# Designing a minibinder against ribonuclease VapC

The target was ribonuclease VapC: MIIDTSAIMAIINDEPEADAFATLVAGSAVTRISAATLVETSIVIDRSLPPGTHERLDALLDGSAIEVEAVTAEHAHLARTAHRRYGRGSGHAARLNFGDCFSYALAKATGEPLLYKGDDFGHTDIRSALE

The starting minibinder was: MTEEILVAEMKIYEKRLAKIRAKKRAAKEAGDPGQYEFLRADIEEILREMKATQRELAAVRKRKRRRRRRR

The predicted pose of the binder on its target:
């Protein structure tokens, strides 16, 4: 499965969804994050959360053996297409931002479901890991 | 030979998680941050063990599929 920033933040902050998300990740043989999504997550922590939150992020990546995937030319092409279809200014309900497009791209390239919180990706053709 | 054992281990982890998560919620409601953080760390260790067991289970299942094809 592919994991988005929104799901990582839910786990780290122990939001209502955290226990279900963490169990789903532990029950999956492989969990992947885009390198771009990892950078986005780190920036969200820098802007909004205590510096000790980076230790929680690192513990989650290591403890759940989450694989960081490099951004390839294929991923960049898929992210361009995603932004044109679902991005801000497209008129689409999904309204994916820059970082969302890389979570989308990795999920599309692998055919794997995406674990996310909220509604944005639900308006796309990406399968939810919750479903 | 090991698949049934690994499946049973996953079930045990799920039951342990349910119990410790209930205690974590109670500690949060009681305003006991020391106990909350202690239980949160316990949960993280169990999830690490679950992930390792799940990866092993997937590997066993993959080897079984390859043996069936070769026969």
């Amino acid at each position: 499965m592919i994991i988005d920033t929104s799901a990582i933040m839910a786990i780290i902050n122990d939001e209502p969804e955290a226990d279900a998300f963490a169990t789903l990740v532990a029950g999956s043989a492989v969990t992947r994050i885009s390198a771009a999504t990892l950078v986005e997550t780190s920036i969200v922590i820098d802007r909004s959360l205590p510096p000790g939150t980076h230790e929680r992020l690192d513990a989650l990546l290591d403890g759940s053996a989450i694989e960081v995937e490099a951004v390839t030319a294929e991923h960049a092409h898929l992210a361009r297409t995603a932004h044109r279809r679902y991005g801000r200014g497209s008129g689409h309900a999904a309204r994916l931002n820059f970082g969302d497009c890389f979570s989308y791209a990795l999920a599309k390239a692998t055919g794997e479901p995406l674990l996310y919180k909220g509604d944005d990706f639900g308006h796309t053709d990406i399968r939810s890991a919750l479903e | 030979m090991t698949e049934e054992i690994l499946v049973a281990e996953m079930k045990i982890y799920e039951k342990r998680l349910a119990k410790i998560r209930a205690k974590k919620r109670a500690a949060k409601e009681a305003g006991d941050p020391g106990q909350y953080e202690f239980l949160r760390a316990d949960i993280e260790e169990i999830l690490r063990e679950m992930k390792a067991t799940q990866r092993e289970l997937a590997a066993v299942r993959k080897r079984k599929r390859r043996r069936r094809r070769r026969r």

Every structure and every effect on binding described here came from computation rather than experiment.

## The contact faces of the two binder helices

The first candidate combined K28H/R48H/K51M. In the binder's first helix, Lys28 only grazed the target's Asp14. In the second, Arg48 lay against the target's Gly63, while Lys51 hydrogen-bonded to the target's Thr31 and the backbone of Val25 and Ser28, and rested on Ala26, Ser28 and Ser64. When the binder took on these swaps, the predicted result was a large loss of binding. No reliable pose emerged, and the starting design stayed. Methionine could not have supplied lysine's side-chain hydrogen bonds, a plausible cause, although the three swaps were not separated.

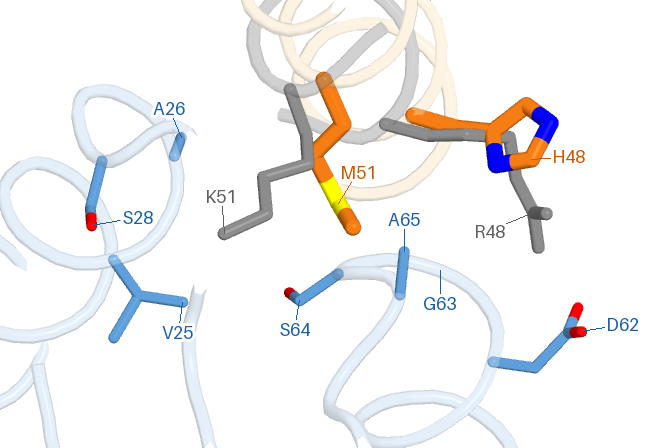
K51M and R48H, laid onto the earlier pose, are shown near the target's Val25, Ala26, Ser28, Gly63 and Ser64, with old side chains gray, new ones orange and target residues blue. Each close-up shows one of several predicted models, with close polar atoms joined by dashes; some don't hold up in repeat predictions, and the text doesn't count them.

Next came R21K/K28A/Q54I. The binder's Arg21 formed a salt bridge with the target's Asp19, packed against it, and hydrogen-bonded to its backbone and to Thr23. The binder's Lys28 brushed the target's Asp14, and its Gln54 rested on the target's Gly27 and Ser28. Relative to the starting design, predicted affinity was sharply lowered. The complex could not be modelled with confidence. Lysine may have offered too little of arginine's hydrogen bonding, or branched isoleucine may have fitted poorly against the target's backbone, but neither could be singled out.

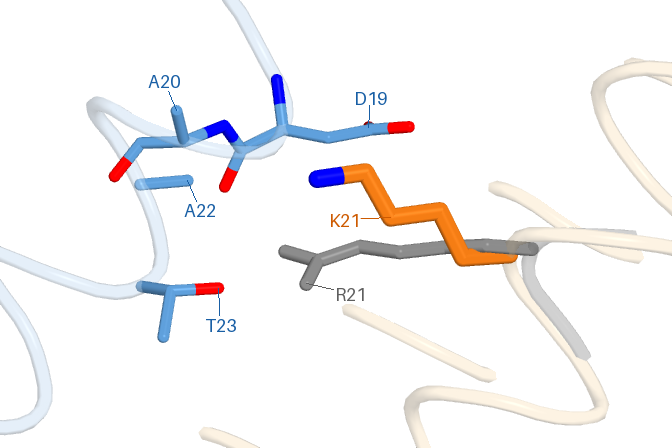
R21K, laid onto the earlier pose, is shown beside the target's Asp19, Ala22 and Thr23.

Q54S changed only the binder's Gln54, which lay on the target's Gly27 and Ser28, where a helix ends in a loop. It seemed to leave predicted affinity higher, and this candidate became the best design so far. Ser54 still packed on the target's Gly27 and now hydrogen-bonded to the backbone of Ala26 and Ser28. Nearby, the binder's Lys51 gained a backbone-to-backbone hydrogen bond with the target's Ala26, and its Arg55 bonded to the backbone of the target's Ala29. Farther away, the binder's Glu37 lost its salt bridge to the target's Arg56, and its Arg40 released the backbone of the target's Ile11 and Ile12. Helix ends expose carbonyls that lack partners, and a small hydroxyl side chain probably let the binder settle close enough to use them.

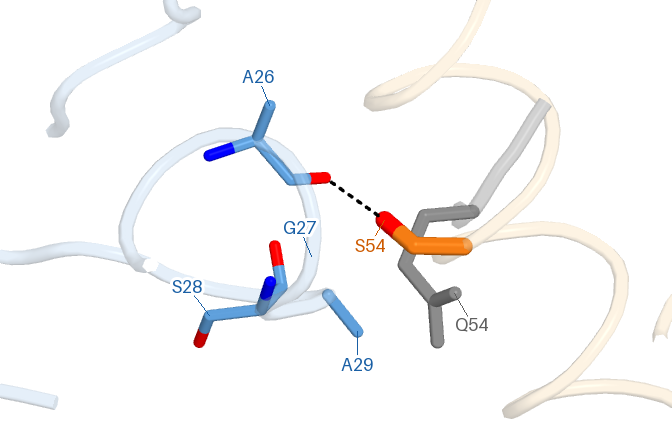
Q54S is shown beside the target's Ala26, Gly27, Ser28 and Ala29.

L17F/L47I/M50V altered three nonpolar binder residues. Leu17 had marginal contact with the target's Thr23, Leu47 packed on Ala22 and Ala26, and Met50 also covered Ala26. The likely effect, by prediction, was much weaker binding. No dependable pose was found. Isoleucine and valine branch right next to the backbone, so they may have covered this flat alanine patch poorly, though the bulkier phenylalanine could also have contributed.

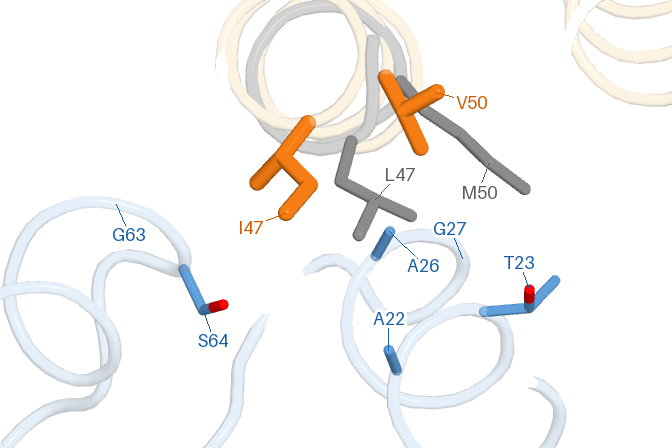
L47I and M50V, laid onto the earlier pose, are shown near the target's Ala22, Thr23 and Ala26.

## The edges of the interface

R25K/R40N/A58E involved three lightly engaged binder residues. Arg25 skimmed the target's Asp19, Arg40 sat near the like charge of the target's Arg56, and Ala58 just reached the target's Ala29. In the predictions, this variant behaved as a severely compromised binder. Lys25 and Asn40 held no consistent contact, while Glu58 packed on the target's Ala29. These modest changes did not explain so large a loss, and no one swap could be blamed.

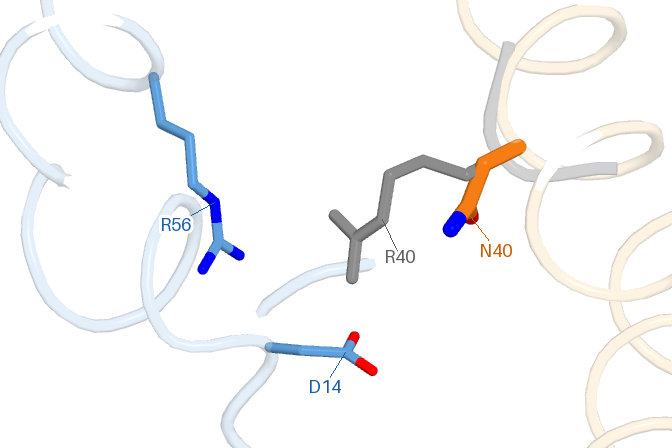
R40N is shown with the target's Asp14 and Arg56.

M10Q replaced a methionine in the binder's first helix that had only glancing contact with the target's Gly27. With this swap, the predicted result was essentially no change in binding, and it was not kept. Gln10 touched Gly27 just as lightly, although the binder's Ser54 lost its hydrogen bond to the backbone of the target's Ser28. This position was probably too peripheral for its polarity to matter much.

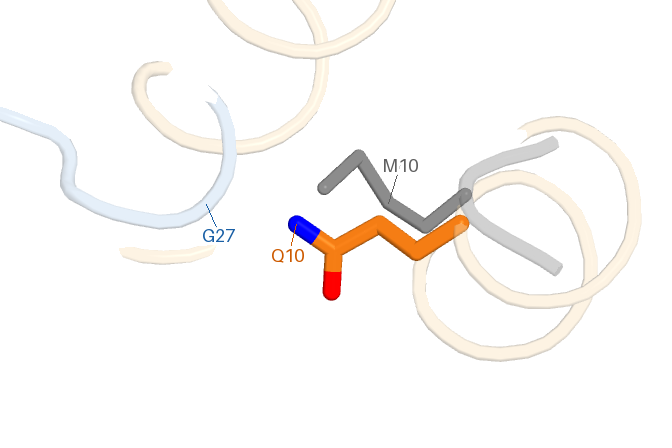
M10Q is shown near the target's Gly27.

## Along the binder's second helix

K51R exchanged one positive side chain for another. The binder's Lys51 hydrogen-bonded to the target's Thr31 and the backbone of Val25, Ala26 and Ser28, and packed on Ala26 and Ser28. Relative to the best design so far, computed affinity was greatly lowered. Arg51 lay on the target's Ala26 and Ser64 but made none of those hydrogen bonds. The binder's Met50 picked up the target's Thr23, while its Arg48 left Gly63 and its Arg55 lost the bond to Ala29. The broad, flat guanidinium group probably could not fit where lysine's compact tip had been. Keeping the charge was not enough.

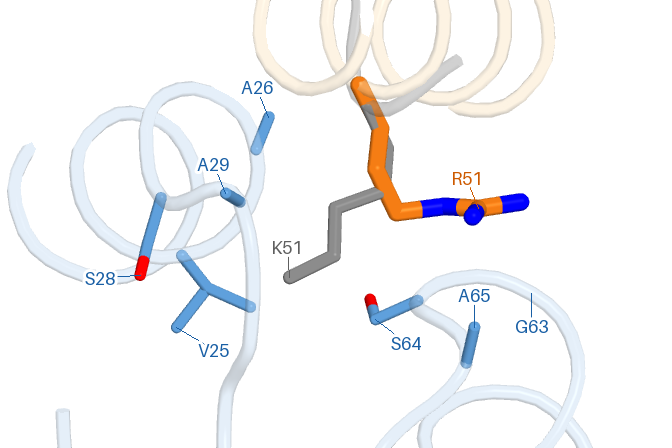
K51R is shown among the target's Val25, Ala26, Ser28 and Ser64.

Y36K replaced the binder's Tyr36, near the start of the second helix, which hydrogen-bonded to the target's Asp14. It seemed to leave predicted affinity lower. Lys36 found no lasting partner, and the binder's Lys24 lost its salt bridge to the target's Asp19. A lysine near an aspartate can look attractive, but the rigid tyrosine ring probably held a hydrogen-bond donor in place as the flexible chain could not.

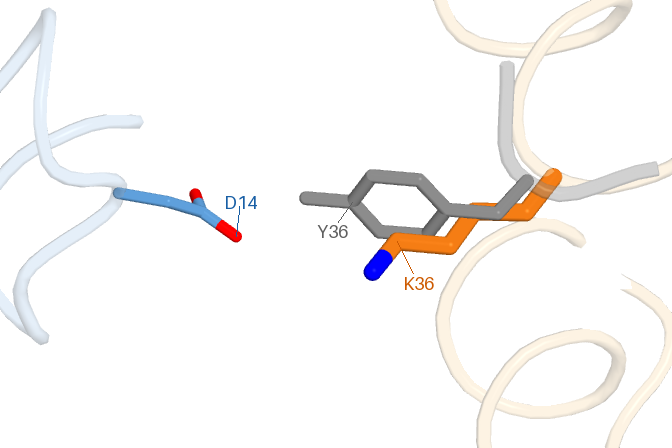
Y36K is shown near the target's Asp14.

K51Y returned to the binder's Lys51 and its hydrogen bonds to the target's Thr31 and the backbone from Val25 to Ser28. The expected effect was that binding became far weaker. The model gave no trustworthy pose. As with arginine, a large, flat group was probably too much for this site, even one able to donate a hydrogen bond.

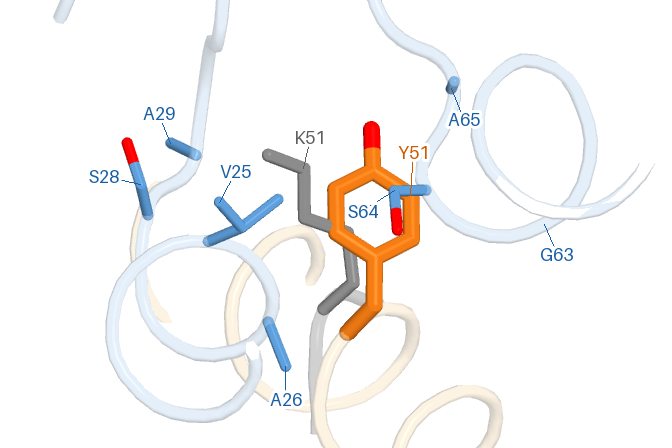
K51Y is shown with the target's Val25, Ala26, Ser28 and Ser64.

L47I now appeared alone, at the binder leucine that packed on the target's Ala22 and Ala26. This variant behaved, computationally, as a much poorer binder. It had no convincing pose, so this swap was damaging enough to account for the earlier loss with L17F/L47I/M50V, without clearing the other two. Leucine and isoleucine are equal in size and similarly hydrophobic, which pointed to shape, or to isoleucine's weaker preference for helices.

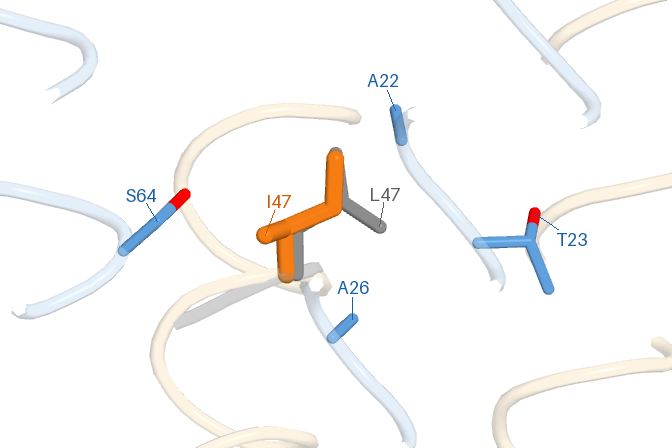
L47I is shown with the target's Ala22, Thr23 and Ala26.

R55D reversed the charge of the binder's Arg55, which packed on the target's Ala29 and hydrogen-bonded to its backbone. Once the binder took on this swap, the predicted result was a steep loss of binding. The complex could not be placed reliably. Aspartate is short and cannot donate a side-chain hydrogen bond, and it may also have been repelled by the target's Glu67, the salt-bridge partner of Arg55 in the starting design.

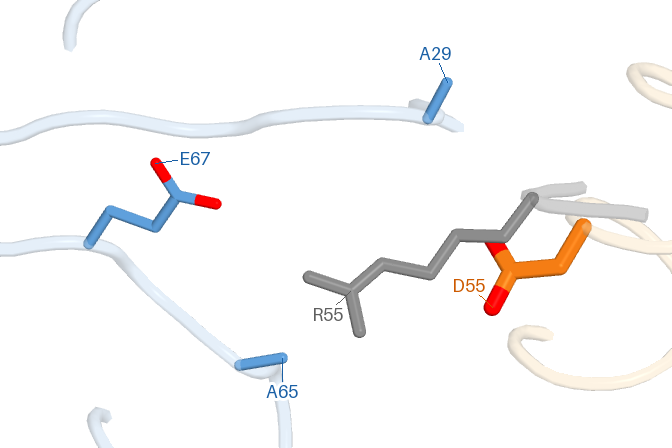
R55D is shown with the target's Ala29, Ala65 and Glu67.

R40M changed the binder's Arg40, whose only remaining interaction was its closeness to the target's positively charged Arg56. Relative to the best design so far, predicted affinity was raised, and R40M was carried forward alongside Q54S. Met40 made no consistent contact, so the gain probably came from removing repulsion. R40N had also removed that charge, but any benefit may have been hidden by its two companion swaps, or methionine may simply have suited the helix better.

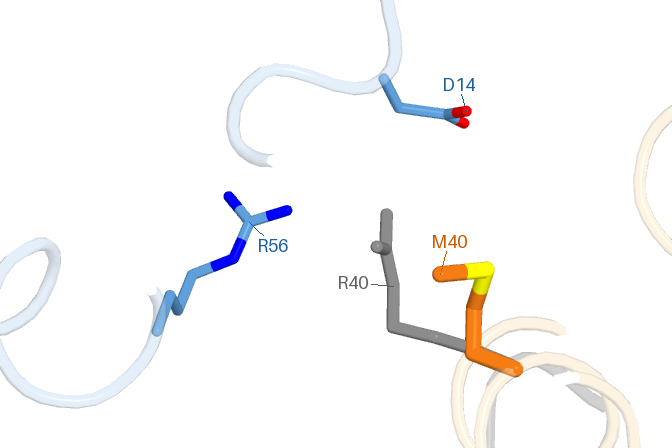
R40M is shown with the target's Asp14 and Arg56.

## The binder's N-terminus and the two ends of the interface

M1S altered the binder's first residue, which had no stable contact with the target. It seemed to leave predicted affinity where it was, and it was not retained. Ser1 also stayed clear of the target. Salt bridges appeared from the binder's Arg25 and Lys28 to the target's Asp19 and Asp14, respectively, but so remote a swap suggested small shifts in the model rather than a direct effect.

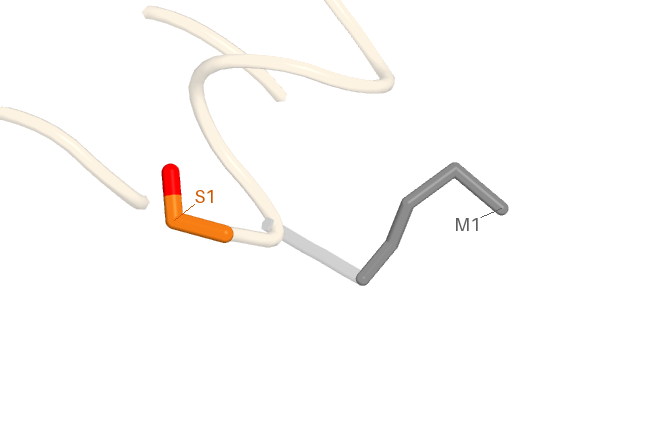
M1S is shown with the old binder laid onto the new pose and no target residue close enough to be drawn.

R55Q put a neutral amide in place of the binder's Arg55, which lay on the target's Ala29 and bonded to its backbone. The computed effect was that binding became neither stronger nor weaker, and the best design so far stood. Gln55 preserved both interactions. Together with R55D, this suggested that the position needed reach and a hydrogen-bond donor more than a positive charge.

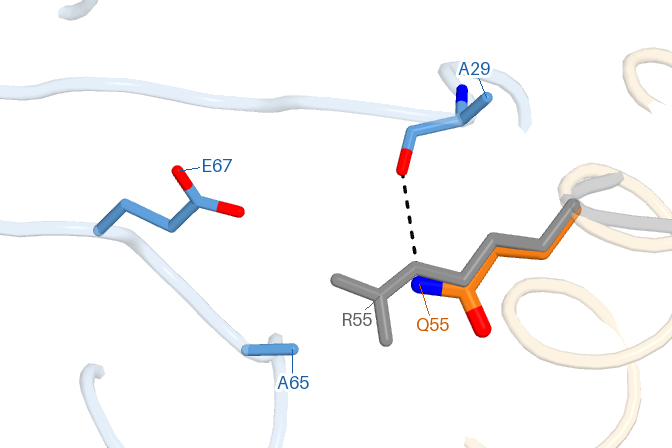
R55Q is shown with the target's Ala29, Ala65 and Glu67.

R21Y/E44F/R55Q spanned both binder helices. Arg21 had its salt bridge, packing and backbone hydrogen bond with the target's Asp19, plus a hydrogen bond to Thr23. The binder's Glu44 no longer had a steady partner, and its Arg55 held the target's Ala29. This variant behaved as an improved binder in the predictions, and all three swaps were kept. Tyr21 retained everything but the salt bridge, Gln55 kept its hold on Ala29, and Phe44 made no regular contact. The binder's Arg25 bridged to the target's Asp19, and its Lys28 engaged both the side chain and backbone of the target's Asp14. Similar bridges had brought no gain with M1S, and R55Q alone had been neutral. The benefit therefore probably involved Tyr21, perhaps through its rigidity, or Phe44, but neither was isolated.

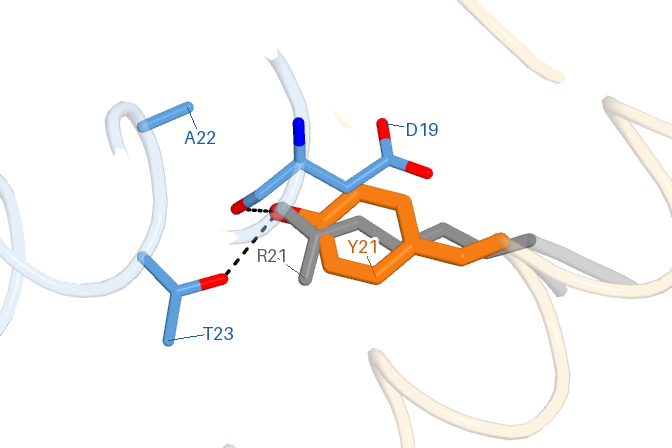
R21Y is shown beside the target's Asp19, Ala22 and Thr23.

R25F/Y36H/R48F changed the binder's Arg25, salt-bridged to the target's Asp19; its Tyr36, hydrogen-bonded to the target's Asp14; and its Arg48, in faint contact with the target's Gly63. With these swaps, the predicted result was a large loss of binding. Phe25 packed on the target's Asp14, His36 hydrogen-bonded to Asp14 and Arg56, and Phe48 packed on Gly63. The binder's Glu14 and Leu17 gained packing on the target's Thr23, and its Tyr21 on Ala18. However, Tyr21 lost its hydrogen bonds to the target's Asp19 and Thr23, and the binder's Lys24 lost its bridge to Asp19. The first helix seemed to have shifted, trading polar contacts for less useful packing, though the responsible swap was unclear.

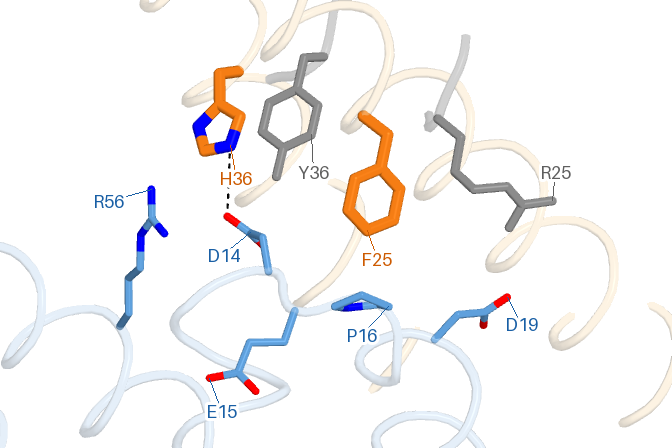
Y36H and R25F are shown with the target's Asp14, Asp19 and Arg56.

K51N shortened and neutralized the binder's Lys51, which by then hydrogen-bonded to the target's Thr31 and the backbone of Val25, Ala26, Ser28 and Ser64. Relative to the best design so far, predicted affinity was neither raised nor lowered, and lysine stayed. Asn51 gave up the target's Val25 and Thr31 but bonded to the backbone of Ala26, Ser28 and Ser64, and packed on Ala26 and Ser64. The binder's Lys24 also gained packing on the target's Asp14. A compact donor apparently served here even without a charge, where bulky arginine and tyrosine had not.

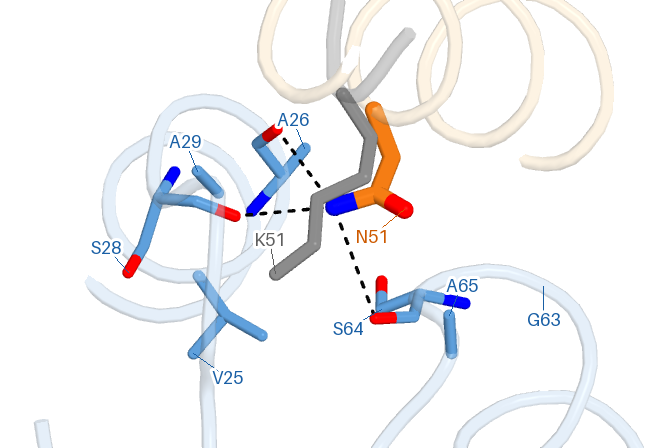
K51N is shown among the target's Val25, Ala26, Ser28 and Ser64.

## What this target wants from a binder

The best design overall carried R21Y/R40M/E44F/Q54S/R55Q and was predicted to bind far better than the start, with a confidently modelled interface.

Its sequence was: MTEEILVAEMKIYEKRLAKIYAKKRAAKEAGDPGQYEFLMADIFEILREMKATSQELAAVRKRKRRRRRRR

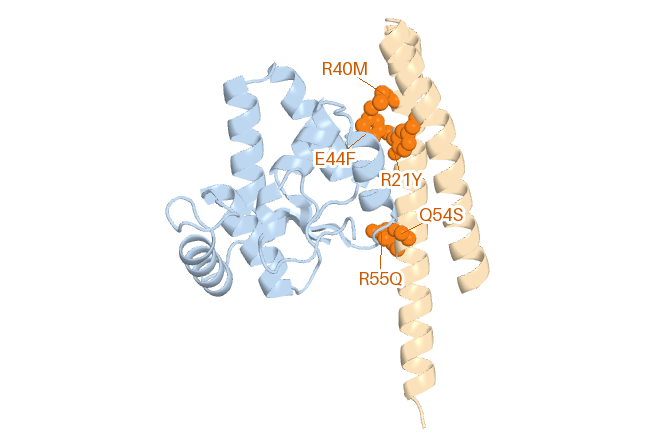
The whole final complex is shown with the target pale blue, the binder pale orange and the side chains that differ from the start as orange spheres.

The predictions favored hydrogen bonding to the target's exposed backbone from Val25 to Ala29. That called for a slim or compact donor at binder position 51 (lysine or asparagine), a small serine at 54, and a longer donor at 55 (arginine or glutamine). Beside these, the binder's Leu47 and Met50 covered the target's nonpolar patch around Ala22 and Ala26, with leucine strongly preferred to isoleucine at 47.

Around the target's Asp14, Asp19 and Thr23, the favored design placed tyrosines at binder positions 21 and 36 and positive side chains at 24, 25 and 28, although of these only position 36 was changed alone. Near the target's Arg56, neutral methionine was preferred at binder position 40, while positions 1 and 10 tolerated the polar swaps tried.

The predictions argued against bulk at binder position 51, branching next to the backbone at 47, aspartate at 55, lysine at 36, and a positive charge facing the target's Arg56.